Target, an acyl carrier protein from Alphaproteobacteria: MSCNCIIEFNAAAYIRDRLCATVKHCLGIRVSEVKLGHRLIEDLHCDSIDHVEIAMAIEDRFGIAITDDEAARCSTVADYADLIGDKLKAAFPAAGGAQCAAS

Starting nanobody (VHH): QVQLQESGGGLVQAGGSLRLSCAASGSGFRINAMGWYRQAPGKEREFVAGITSGGLTLYADSVKGRFTISRDNDTVYLQMNSLKPEDTAVYYCAAYVADPETRIPVGHYWGQGTQVTVSS

Structure prediction before any mutation:
Amino acid sequence: MSCNCIIEFNAAAYIRDRLCATVKHCLGIRVSEVKLGHRLIEDLHCDSIDHVEIAMAIEDRFGIAITDDEAARCSTVADYADLIGDKLKAAFPAAGGAQCAAS
Amino acid sequence: QVQLQESGGGLVQAGGSLRLSCAASGSGFRINAMGWYRQAPGKEREFVAGITSGGLTLYADSVKGRFTISRDNDTVYLQMNSLKPEDTAVYYCAAYVADPETRIPVGHYWGQGTQVTVSS
Repeated sequence: MSCNCIIEFNAAAYIRDRLCATVKHCLGIRVSEVKLGHRLIEDLHCDSIDHVEIAMAIEDRFGIAITDDEAARCSTVADYADLIGDKLKAAFPAAGGAQCAAS
Repeated sequence: QVQLQESGGGLVQAGGSLRLSCAASGSGFRINAMGWYRQAPGKEREFVAGITSGGLTLYADSVKGRFTISRDNDTVYLQMNSLKPEDTAVYYCAAYVADPETRIPVGHYWGQGTQVTVSS
């Protein structure tokens, strides 16, 4: 079995939980919960300022860089989860068998 | 340019501990992540542990619970406890960097490596 699959599988729940909490923190009481399937505009009612704030918060939380073009392609919370996974794979190539540490 | 200097390797008996350090120096780059890789003779280089600028840590399954990565600015540390002979390898520090203005990733910089030898 490929060690690379472990990072993708084991990191998915970690990324989801941290990402949803980050988005929830940015939006505060305006939303009751944040889930991967939520659309930023239609479900979470984000305007352009909210989206910039969310992208910056994700950069800080995960220690990654997100370009304006990359952020513009994210219409759901799940799109950000995928982007975060790609960024972590780029940061730590050949990281098969790795596990994200709980903070 | 980013330059990485590893230190702290050596010979240790099984069950022992070592602490590796890697200092990054240079200008004009943002370091988004740092990590440790290792390569034993006849084997491929493998990931050991990594830490992002946001404090997220990752560990290979083979070292989880025994090794701890930490970072202080542009210096990364690897505390290695309960060492086993299979941990014997050259350990390489890596830094993942981006342009500080554009935030576009530049790539990875690698140290020269430090030998860790664990005797049975």

Residues are numbered sequentially along each chain, not by an antibody scheme. All structures and binding effects described here are computational predictions, not measurements.

The starting model centered on target residues Ala90 to Pro93, where a helix gives way to a loop. Binder residues Ala33, Phe47, Thr52 and Leu58 surrounded target Phe92, while binder Tyr37, Tyr96 and His108 engaged its neighbors. Binder Leu56 lay against target Tyr14 and Leu88. Along a second stretch, binder Thr52 and Arg103 hydrogen-bonded to the backbone of target Phe62 and Ile66, respectively, and Arg103 formed a salt bridge with target Glu59.

Every mutation was made in the binder. Each mutant was compared with the parent sequence, meaning the best design up to that point, and replaced it only if predicted to be better.

## Mutant 1: position 96

Tyr96 to Leu, in CDR3, was predicted to impair binding. Tyrosine had rested against target Ala90 and Ala91, whereas the shorter leucine reached only Ala91. The binder also shifted, and its Arg103 lost the salt bridge to target Glu59, suggesting that the broad ring helped to hold the interface in place.

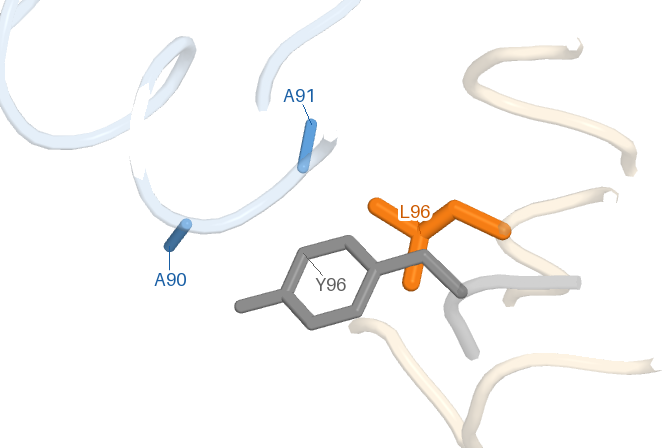
Tyr96 to Leu beside target Ala90 and Ala91, with the old side chain in gray, the new one in orange and target residues in blue. Throughout, dashed lines are the polar contacts of just the one model drawn; only those that persist from model to model count as bonds in the text.

## Mutant 2: position 57

Thr57 to Met, in CDR2, left predicted binding about the same and was not kept. Although the binder moved, neither side chain made a lasting contact with the target.

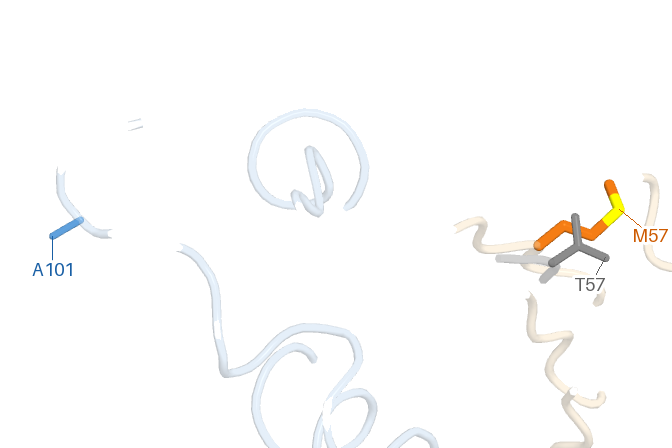
Thr57 to Met, shown with target Ala101.

## Mutant 3: position 54

Gly54 to His, in CDR2, was disfavored by the calculation. Glycine had only grazed target Asp60, Arg61 and Gly63. Histidine settled against Asp60 and Arg61 and hydrogen-bonded to the Asp60 backbone, but the binder shifted and its Thr52 lost the hydrogen bond to target Phe62. The new contacts apparently did not repay that disruption.

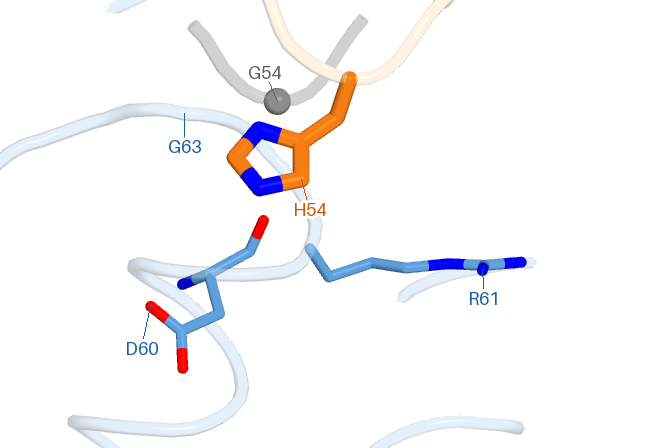
Gly54 to His, with target Asp60, Arg61 and Gly63.

## Mutant 4: position 57

The predicted effect of Thr57 to Arg was neutral, and threonine was retained. Like methionine, arginine found no stable partner on the target. Binder Tyr37 gained a packing contact with target Pro93, without evident benefit.

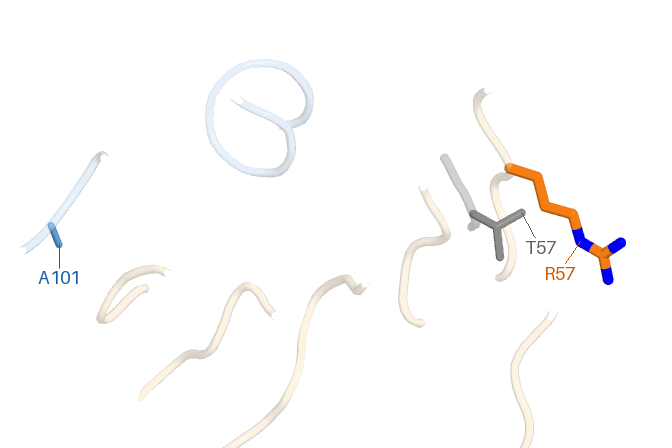
Thr57 to Arg, shown with target Ala101.

## Mutant 5: position 59

Tyr59 to Asn, in CDR2, performed much like the parent sequence in silico and was not adopted. Tyrosine had brushed target Ala101, and asparagine made no persistent contact, so that marginal interaction seemed dispensable.

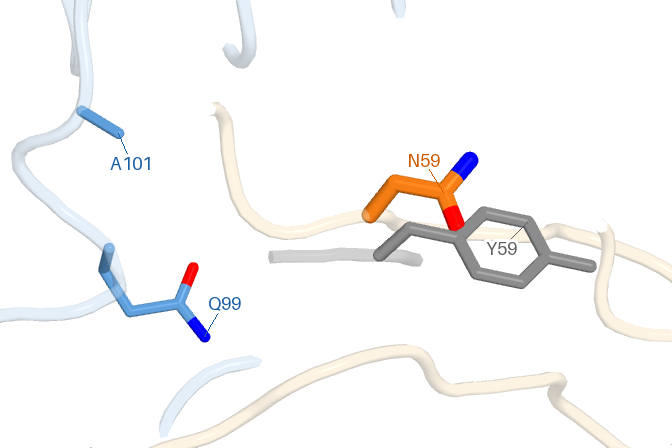
Tyr59 to Asn, with target Gln99 and Ala101.

## Mutant 6: position 51

Ile51 to Pro, in CDR2, was predicted to impair binding severely. Isoleucine had made only glancing contact with target Phe92, yet the mutant could not be placed reliably on the target. Proline restricts the backbone and lacks an amide hydrogen, so it may have distorted the strand that positions binder Thr52.

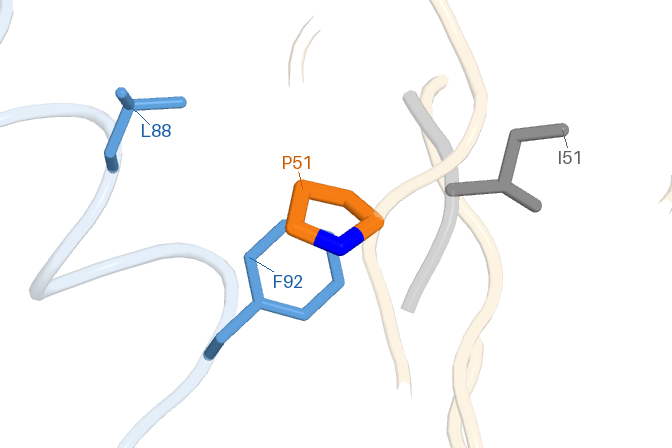
Ile51 to Pro, laid onto the parent's pose, with target Leu88 and Phe92.

## Mutant 7: position 108

His108 to Leu, in CDR3, was strongly disfavored by the calculation. Histidine had hydrogen-bonded to the backbone of target Ala90 and Ala91 while resting on Pro93, and the mutant gave no dependable bound arrangement. Carbonyl groups at the end of a helix are often free to accept hydrogen bonds, which a leucine side chain cannot donate.

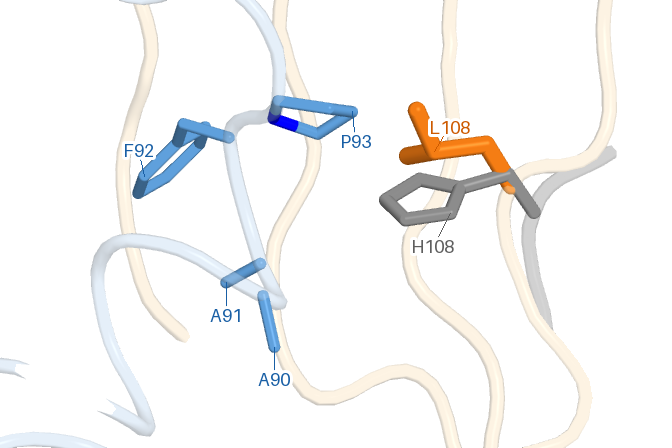
His108 to Leu, laid onto the parent's pose, with target Ala90 through Pro93.

## Mutant 8: position 96

The Tyr96 to Arg mutant was expected to be a far weaker binder. Its placement was too uncertain to assign new contacts. A flexible, charged side chain was plausibly a poor substitute for a ring against the small nonpolar surface of target Ala90 and Ala91.

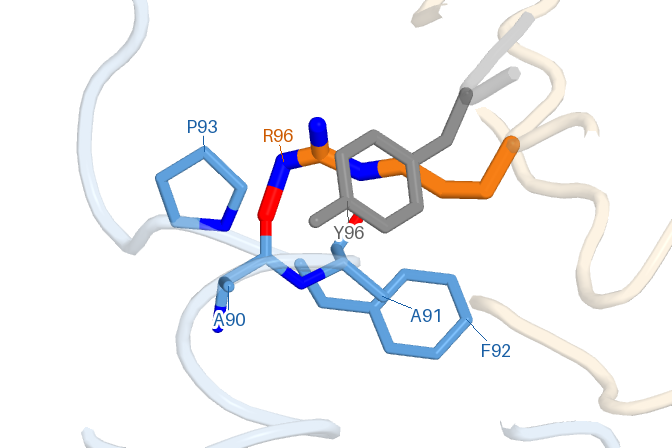
Tyr96 to Arg, with target Ala90 through Pro93.

## Mutant 9: position 33

Ala33 to Phe, in CDR1, had a large negative predicted effect. Alanine had sat directly against target Phe92, and no convincing complex emerged for the mutant. The likely reason was crowding, with the new ring taking space that the target's ring needed.

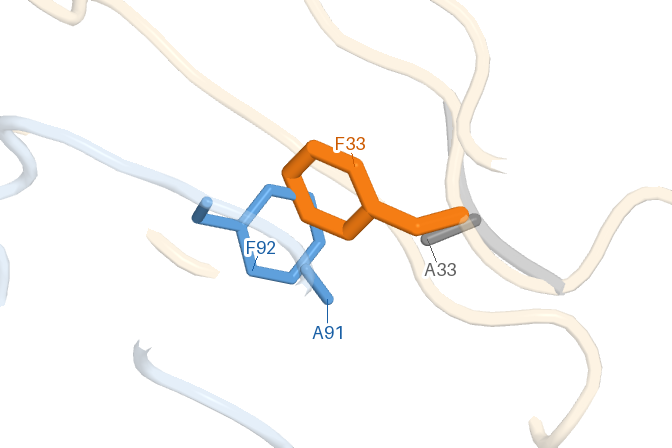
Ala33 to Phe, laid onto the parent's pose, with target Ala91 and Phe92.

## Mutant 10: position 32

Asn32 to Asp, in CDR1, was neither favored nor disfavored by the calculation, so the starting design remained the parent sequence. The binder shifted, but the similarly sized aspartate skimmed target Gly63 and Ala65 as asparagine had.

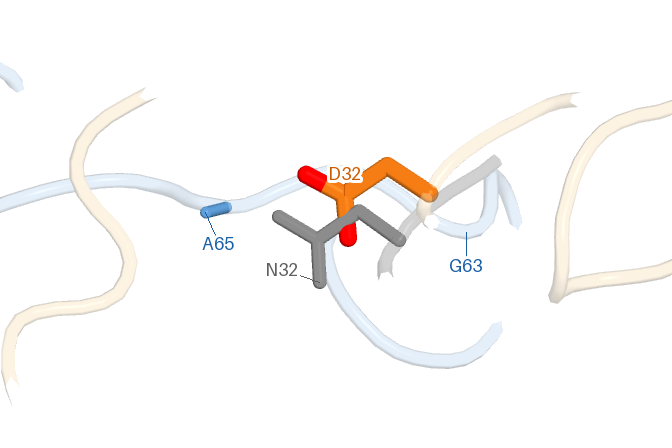
Asn32 to Asp, with target Gly63 and Ala65.

## Mutant 11: position 32

Asn32 to Leu was predicted to improve binding, and this mutant became the parent sequence. Leucine kept a faint contact with target Gly63 and lost the one with Ala65, so direct contacts did not explain the gain. A nonpolar side chain may have better suited the local environment or the shape of CDR1.

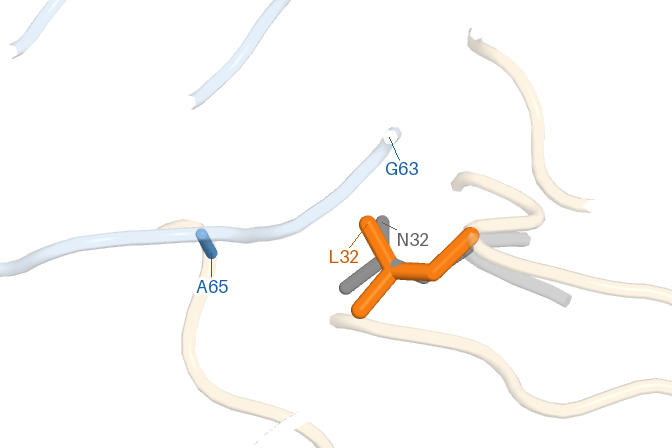
Asn32 to Leu, with target Gly63 and Ala65.

## Mutant 12: position 108

His108 to Asn underperformed the new parent sequence in silico. Asparagine stayed against target Pro93 but did not reproduce the hydrogen bonds to the backbone of Ala90 and Ala91. Polarity alone thus appeared insufficient, and the reach and geometry of histidine probably mattered.

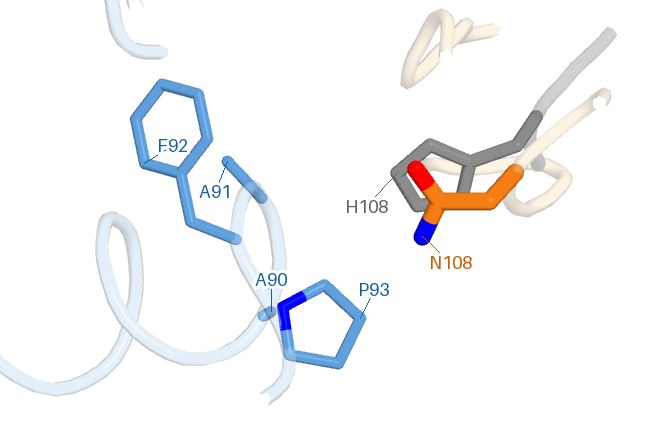
His108 to Asn, with target Ala90 through Pro93.

## Mutant 13: position 32

The predicted effect of Leu32 to His was negative, and leucine stayed. Histidine lightly touched target Ala65 as well as Gly63, and the binder moved. As with asparagine and aspartate, proximity to Ala65 brought no evident advantage over leucine.

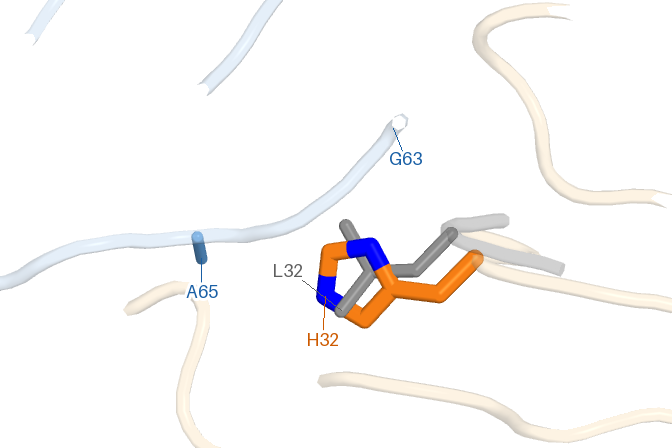
Leu32 to His, with target Gly63 and Ala65.

## Mutant 14: position 108

His108 to Leu, now made in the parent sequence carrying Leu32, was again predicted to impair binding greatly. This time a complex could be modelled, in which leucine met target Pro93 but the hydrogen bonds to Ala90 and Ala91 were absent. Together with the asparagine result, this pointed to those bonds as the main contribution of histidine.

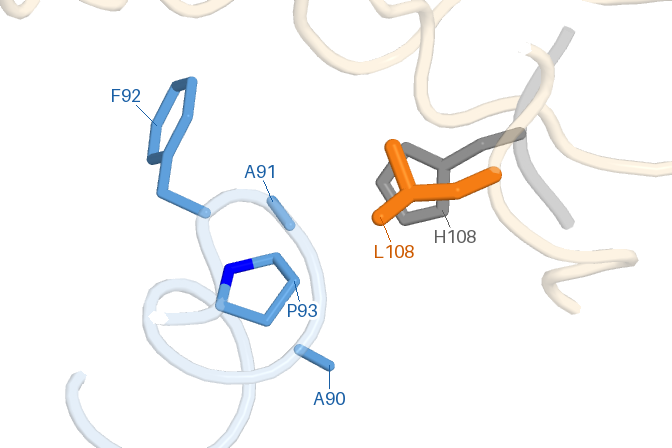
His108 to Leu, with target Ala90 through Pro93.

## Mutant 15: position 58

The Leu58 to Phe mutant was expected to be a stronger binder and became the parent sequence, retaining Leu32. At this CDR2 position leucine had contacted only target Phe92, whereas phenylalanine also reached Ile7 and Leu88. The larger, flat side chain probably covered this hydrophobic patch more completely.

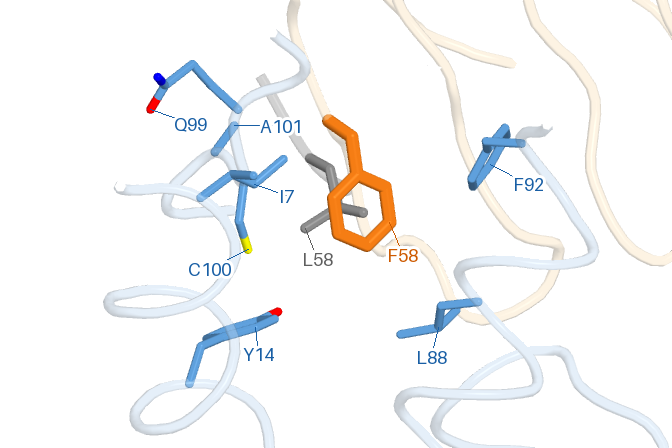
Leu58 to Phe, with target residues including Ile7, Tyr14, Leu88 and Phe92.

## Mutant 16: position 53

Ser53 to Asn, in CDR2, was heavily disfavored by the calculation. Both side chains made only slight contact with target Gly63. However, the mutant lost a hydrogen bond that in the parent sequence joined the backbone of neighboring binder Gly54 to target Arg18. The larger residue may have altered the CDR2 turn.

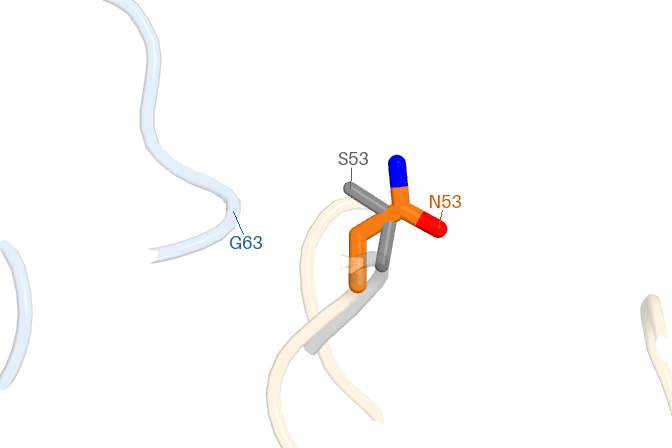
Ser53 to Asn, shown with target Gly63.

## Mutant 17: position 53

Ser53 to Glu underperformed in silico by a wide margin. Glutamate made fuller contact with target Gly63 than serine had, and binder Arg103 came to lie against target Ala65, but the bond from binder Gly54 to target Arg18 was again lost. This shared loss suggested that the small serine supported a backbone arrangement worth more than the added packing.

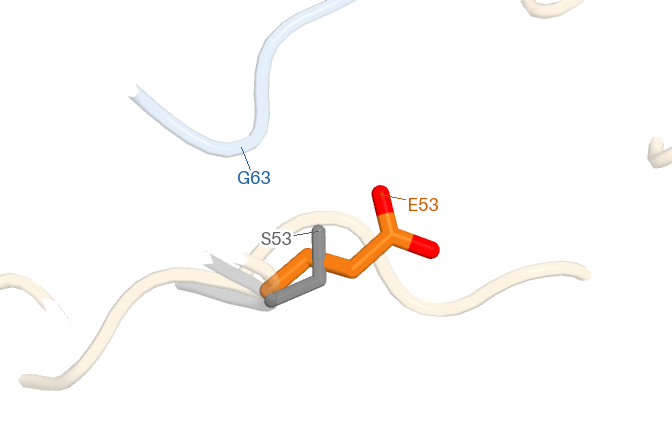
Ser53 to Glu, shown with target Gly63.

## Final design and target preferences

The best design was mutant 15, carrying Asn32 to Leu and Leu58 to Phe: QVQLQESGGGLVQAGGSLRLSCAASGSGFRILAMGWYRQAPGKEREFVAGITSGGLTFYADSVKGRFTISRDNDTVYLQMNSLKPEDTAVYYCAAYVADPETRIPVGHYWGQGTQVTVSS

It far outperformed the starting nanobody in silico, although its interface was predicted with only moderate confidence.

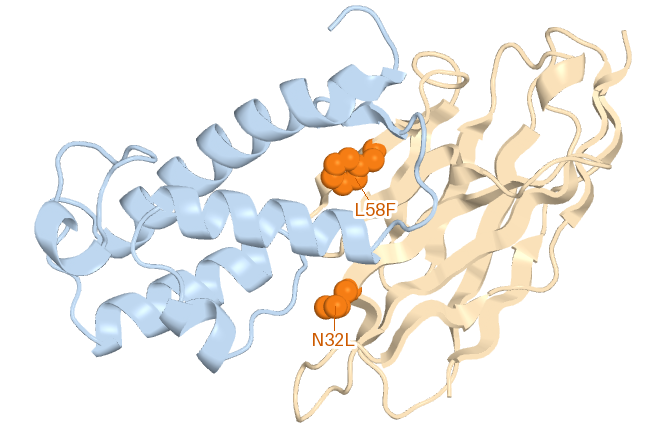
The whole final complex, with the target in pale blue, the binder in pale orange and the side chains that differ from the start, Leu32 and Phe58, as orange spheres.

The predictions favored a binder that encloses target Phe92 in a largely nonpolar pocket, formed here by binder Ala33, Phe47, Thr52 and Phe58. The preferred size depended on position: alanine at 33 apparently left room for the target's ring, while an aromatic residue at 58 extended the contact to target Ile7 and Leu88.

At the adjoining helix end, the calculation preferred binder Tyr96 over target Ala90 and Ala91, along with binder His108, which in the final model hydrogen-bonded to the backbone of target Ala91 and rested on Pro93. Binder Tyr37 also engaged target Pro93, binder Leu56 lay against target Tyr14, Arg18 and Phe62, and binder Arg103 paired with target Glu59, although these binder positions were never varied.

In CDR2, the predictions favored small residues at Ser53 and Gly54, probably because they preserved the hydrogen bonds from binder Gly54 to target Arg18 and from binder Thr52 to target Phe62. Leucine was preferred to the polar residues tried at binder position 32, for reasons the contacts left open, while positions 57 and 59 were indifferent to the mutations tested. The changes predicted to be worth avoiding in the binder were added bulk at 33, 53 or 54, proline at 51, loss of the aromatic ring at 96, and replacements at 108 that give up hydrogen bonding to the target backbone.